Designing a minibinder against a bacterial L,D-TPase domain protein

An arginine stands out on one helix of the target site, offering a binder both a positive charge and a long hydrocarbon stem to lean on. A methionine-bearing loop and a second helix lined with alanines and leucines lie nearby. The target is a bacterial L,D-TPase catalytic domain-containing protein, and its partner here is a 74-residue minibinder that meets it with an N-terminal loop and four strands. Every structure and binding outcome described here is computed rather than measured.

Target sequence: MLIPIVFSVAVLLQAQAPAAQPPHPPERAAKANAALQLQVMLDRAGFSPGAIDGRMGANTRKALEQFHKQGHQDATAVPAVTQYHITREDAAGPFGAIPSDMMEQSKLPALGYASVLELLAERFHSVPALLQRLNPQAKFAAGEDITVPNVEAMVPPAPAPAVPAQKPPEQVQGARDEVRPERSQRRRAGGMQAASRGAGVPDDSRARTEWSQRRSAGGMQAASRGAGVPDDSRKAAVVTVVKRTSGLTVTDAGGRVLFYAPVTTGSEHDPLPIGEWKVRGVQFSPTFRYNPDLFWDADPTHSKATIPAGPNNPVGLVWIDLSKEHYGLHGTPEPSTVGKAQSHGCVRLTNWDALKLAGMVKPGTRVVFTE

Starting binder sequence: DDEELEILSATRNEKGNLFILIIYKPGDKKAKIRYVMALKNGLIVEIEDIENDEESIEKAKERYEELKKKYADE

Each mutant is made from, and compared with, the parent sequence, meaning the best design so far. Mutations are always in the binder.

1. Problem: Is L5D likely to be harmful to binding? Solution: No, it is predicted to be neutral. In the binder's N-terminal loop, Leu5 rests against target Met56 and Arg61 and shares a backbone hydrogen bond with Met56. Asp5 gives up Met56 but stays against Arg61, now with a salt bridge, while binder Glu4 loses touch with target Ala58. The new charge pair may roughly repay what is lost. The parent sequence is unchanged.

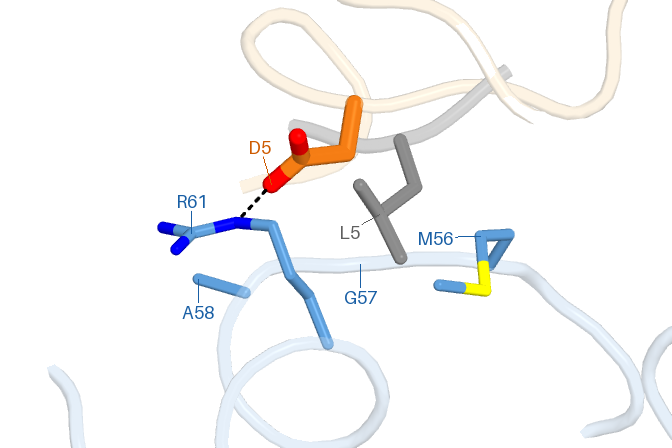
L5D beside target Met56, Gly57, Ala58 and Arg61, with the old side chain in gray, the new one in orange and target residues in blue. The close-ups each come from a single predicted structure, whose polar contacts are dashed; a bond that most other predictions lack is treated as absent in the text.

2. Problem: Is binding to the target enhanced by the Y24E mutant? Solution: No, predicted binding is essentially unaltered. Tyr24, on binder strand 2, lies against target Arg61. A glutamate could in principle pair with that arginine, but Glu24 makes no lasting contact with the target. The ring's contact therefore seems to contribute little. Tyr24 stays.

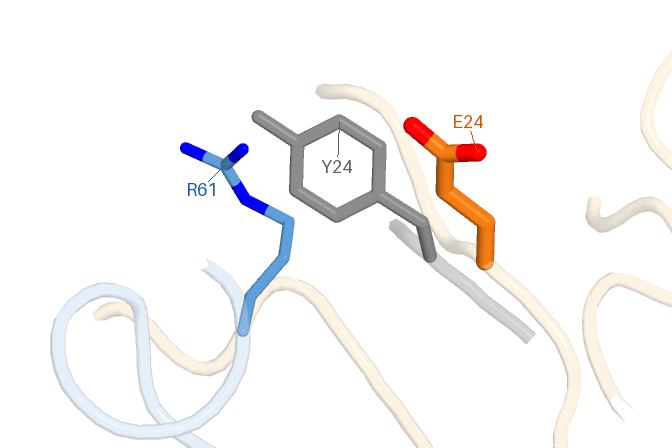
Y24E shown with target Arg61.

3. Problem: Are I20Q and I47L together likely to make the binder stickier toward the target? Solution: No, it is predicted to be far less sticky. In the parent sequence, Ile20 on strand 2 touches target Ala34, and Ile47 on strand 4 touches target His68. The mutant cannot be placed reliably on the target, so its contacts are unknown. A polar glutamine may suit the nonpolar helix face poorly, and both mutations remove a beta-branched side chain of the kind strands favor, but neither can be blamed alone. Both are dropped.

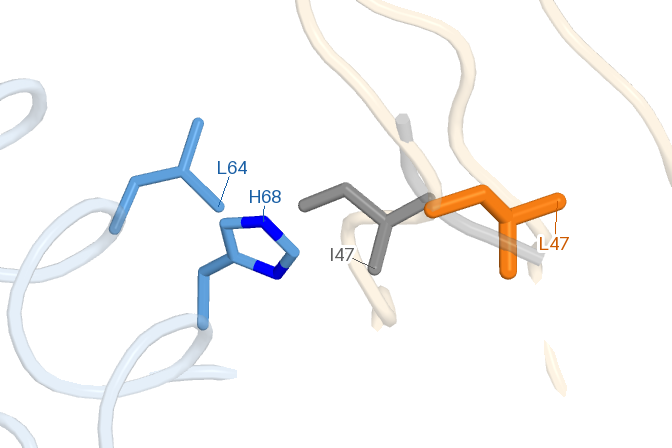
I47L with target Leu64 and His68, the mutant overlaid on the earlier design's pose.

4. Problem: Would E3Y tighten or loosen the grip on the target? Solution: Neither, according to the prediction. Glu3 in the binder's N-terminal loop lies against target Arg55. Tyr3 instead leans on target Arg61, forms a backbone hydrogen bond to it and also hydrogen-bonds to target Glu65. Binder Glu4 loses its contact with target Ala58. The loop appears to trade one set of partners for another of similar worth, and the mutation is not kept.

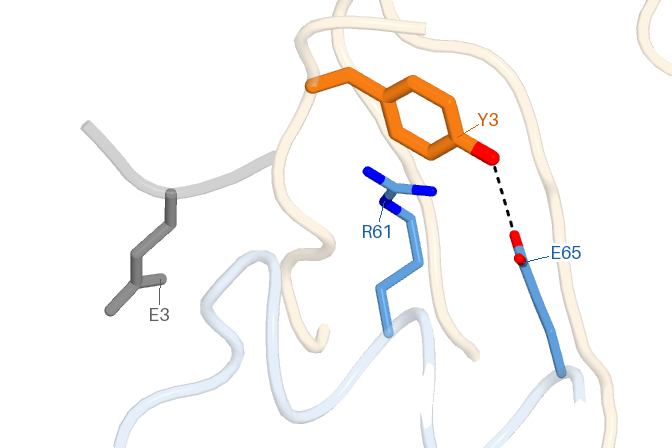
E3Y with target Arg61 and Glu65, the old binder overlaid on the new pose.

5. Problem: What is the binding outcome of N41G? Solution: A predicted improvement. Asn41, in the binder loop leading into strand 4, only grazes target Ala77 and Val78, and Gly41 only grazes target Ala75. Nearby, however, binder Leu43 gains a contact with target Leu38. Glycine allows backbone angles that are difficult for other residues, so it may let the turn relax and seat Leu43 more snugly. N41G joins the parent sequence.

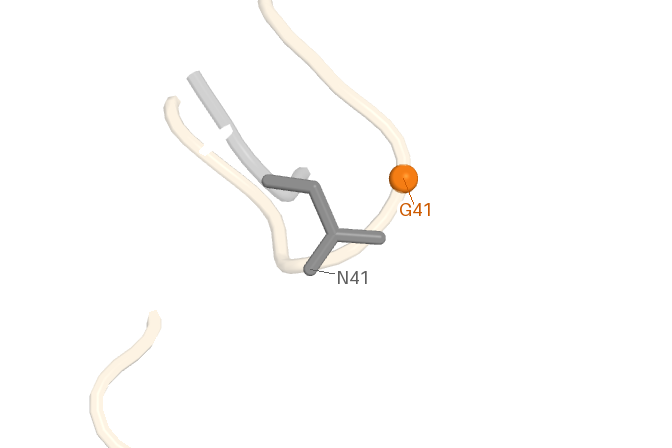
N41G with the old binder overlaid on the new pose and no target residue near enough to draw.

6. Problem: It is a basic question, but what do L5M and G42R together do to affinity for the target? Solution: They raise the predicted affinity. In the N-terminal loop, Met5 does what Leu5 does in the current parent sequence, nestling against target Met56, Thr60 and Arg61 and keeping the backbone hydrogen bond with Met56. On strand 4, Arg42 brushes target Met41 and Ala75 as Gly42 does, and also skims Gln73. Elsewhere, binder Asp1 gains a backbone hydrogen bond to target Arg55 and a contact with Lys340, though it approaches the like charge of target Asp53. These contacts do not clearly explain the gain or assign it to either mutation. Both are carried forward.

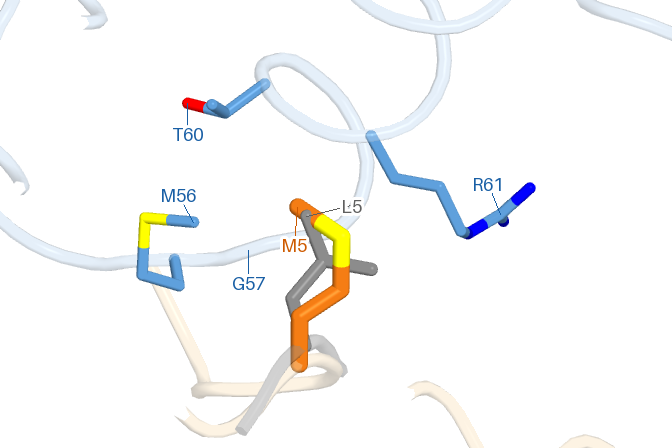
L5M among target Met56, Gly57, Thr60 and Arg61.

7. Problem: Is R34F likely to be harmful to binding? Solution: No, it is predicted to be beneficial. Arg34, on binder strand 3, touches target Leu64 and forms a salt bridge with Glu65. Phe34 gives up the bridge and lies across target Arg61, Leu64 and Glu65. The leucine and the hydrocarbon stems of its charged neighbors plausibly make a nonpolar shelf that suits a ring better than a charge. Binder Ala10 and Ile20 also gain contacts with target Lys31 and Leu38, respectively, and binder Arg12 gains a hydrogen bond to target Asn33, while binder Ile7 leaves target Ala34. R34F enters the parent sequence.

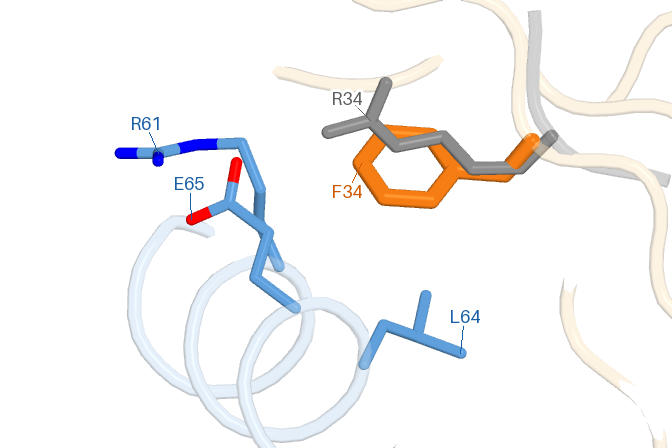
R34F beside target Arg61, Leu64 and Glu65.

8. Problem: Is binding to the target enhanced by the L8E mutant? Solution: No, modelled binding is about the same. Leu8, on binder strand 1, scarcely reaches target Lys31. Glu8 makes a backbone hydrogen bond to that lysine but no salt bridge. Binder Ile7 regains target Ala34, whereas binder Arg12 loses its hydrogen bonds to target Asn33 and Gln37, and binder Ile20 parts from target Leu38. The gains and losses may cancel, and Leu8 is retained.

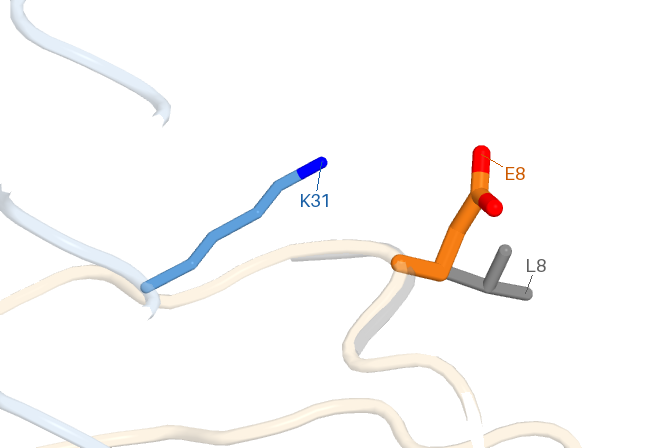
L8E shown with target Lys31.

9. Problem: Is D1R likely to make the binder stickier toward the target? Solution: No, stickiness is expected to be unchanged. At the binder's N-terminus, Asp1 makes backbone hydrogen bonds to target Asp53 and Arg55 and touches Gly57, but sits near the negative charge of Asp53. Arg1 finds no steady partner, and binder Ile20 and Val36 both lose contact with target Leu38. Any relief from charge repulsion may be offset by these losses. The parent sequence keeps Asp1.

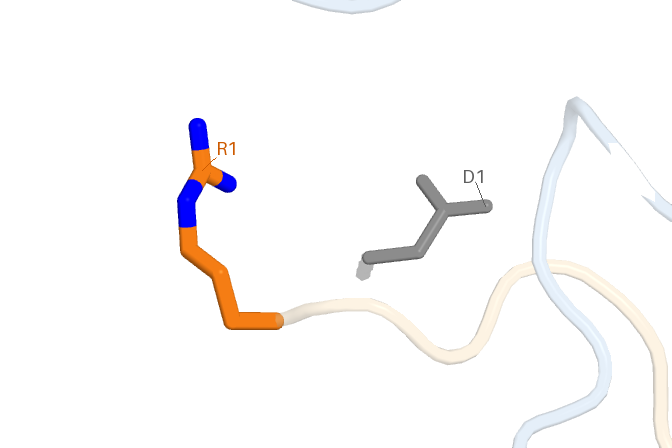
D1R with the old binder overlaid on the new pose and no target residue close enough to show.

10. Problem: Would L43R tighten or loosen the grip on the target? Solution: It is predicted to loosen it greatly. Leu43, on binder strand 4, sits in a hydrophobic cluster of target Leu38, Met41, Leu42 and Phe67. Arg43 abandons the cluster for a salt bridge with target Asp74. Binder Glu3, Glu4 and Arg12 also lose contacts, while binder Ile7 and Tyr24 gain some. The likely lesson is that a charge pair on a neighboring loop cannot replace a leucine covering this greasy patch. Leu43 stays.

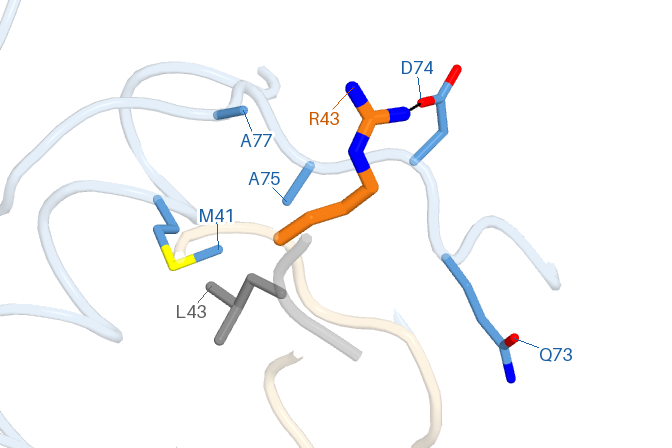
L43R with target Met41, Gln73, Asp74, Ala75 and Ala77.

11. Problem: What is the binding outcome of N13T? Solution: No meaningful shift is predicted. Position 13 lies on binder strand 1, and neither asparagine nor threonine makes a persistent contact with the target from there. Threonine generally suits strands, but that brings no evident benefit here. The mutation is not carried forward.

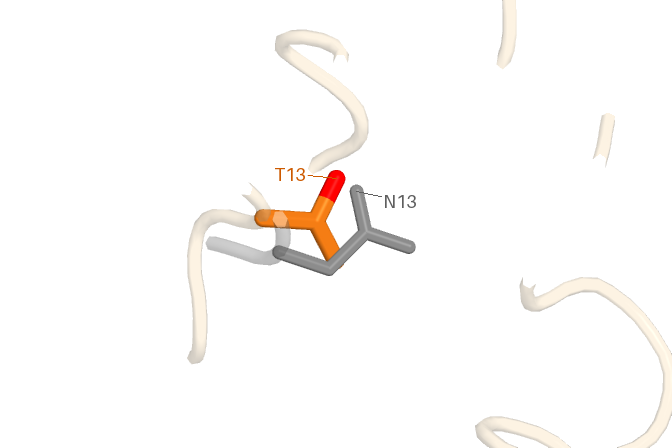
N13T, with no target residue near enough to appear.

12. Problem: Put simply, what do L18M and K32T together do to affinity for the target? Solution: They reduce the computed affinity. On binder strand 2, Met18 touches target Ala34 and Gln37 just as Leu18 does. On strand 3, Lys32 has a glancing contact with target Glu65 that Thr32 lacks. The binder's N-terminal loop also shifts: Glu3 and Glu4 lose their hydrogen bonds to the backbone of target Met56, and Glu3 leaves target Arg55, while Asp2 and Met5 pick up target Ala58 and Gly57, respectively. The lost hydrogen bonds or the missing positive charge near Glu65 could account for the decline, but the two mutations cannot be separated. Neither is kept.

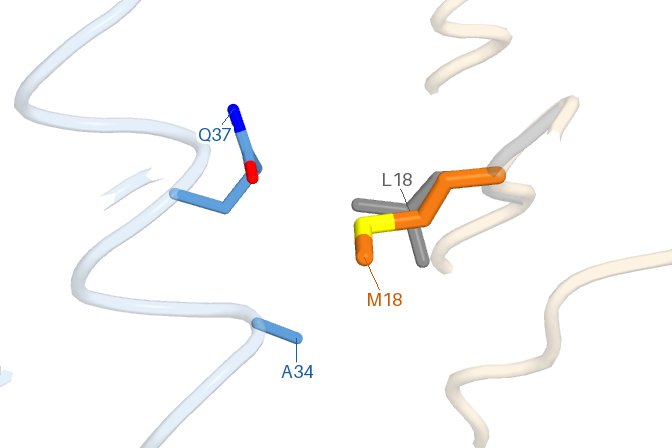
L18M beside target Ala34 and Gln37.

13. Problem: Is F34E likely to be harmful to binding? Solution: Yes, it is predicted to be very harmful. Phe34 on binder strand 3 covers target Arg61, Leu64 and Glu65. Glu34 loses that packing and puts a negative charge near Glu65. Binder Glu3 and Glu4 also lose their hydrogen bonds to target Met56, though binder Met5 and Val36 gain contacts with target Gly57 and Leu64, respectively. The order at this position, phenylalanine ahead of both arginine and glutamate, suggests that covering the helix matters more than pairing charges, and that repulsion adds to the cost. Phe34 remains.

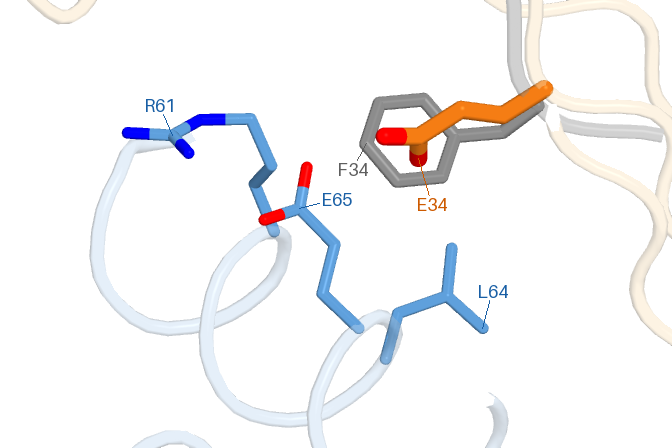
F34E beside target Arg61, Leu64 and Glu65.

The best design overall carries L5M, R34F, N41G and G42R. It is predicted to bind far better than the starting sequence, and its interface is modelled with confidence.

Final binder sequence: DDEEMEILSATRNEKGNLFILIIYKPGDKKAKIFYVMALKGRLIVEIEDIENDEESIEKAKERYEELKKKYADE

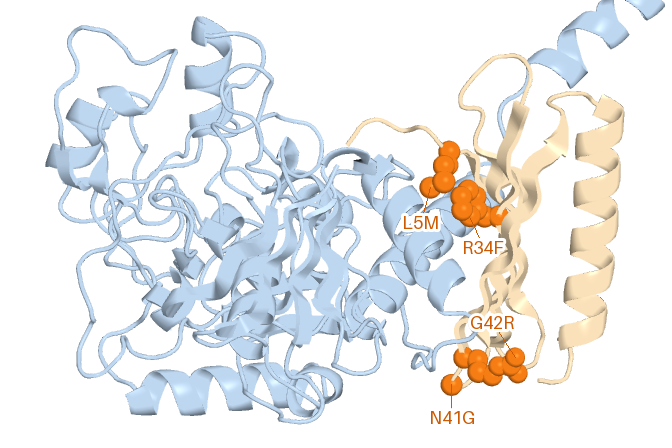
The whole final complex, with the target in pale blue, the binder in pale orange and the side chains that differ from the start as orange spheres.

Against this target, the predictions favor nonpolar coverage of the two helices. They prefer an aromatic ring at binder position 34, across target Arg61, Leu64 and Glu65, and a leucine at position 43, against target Leu38, Met41, Leu42 and Phe67. The isoleucines at binder positions 20 and 47 are worth keeping, as are Leu18 and Lys32, although each pair is tested only jointly.

At the edges, the predictions favor glycine at binder position 41 and, as a pair, Met5 and Arg42. In the final model, Gly41 and Arg42 form backbone hydrogen bonds with target Ala75, and the binder's N-terminal loop does the same with target Met56. Binder positions 1, 3, 8, 13 and 24 tolerate the changes tried without gaining from them. The things to avoid are trading hydrophobic packing for a salt bridge at position 43 and placing a negative charge at position 34, next to target Glu65.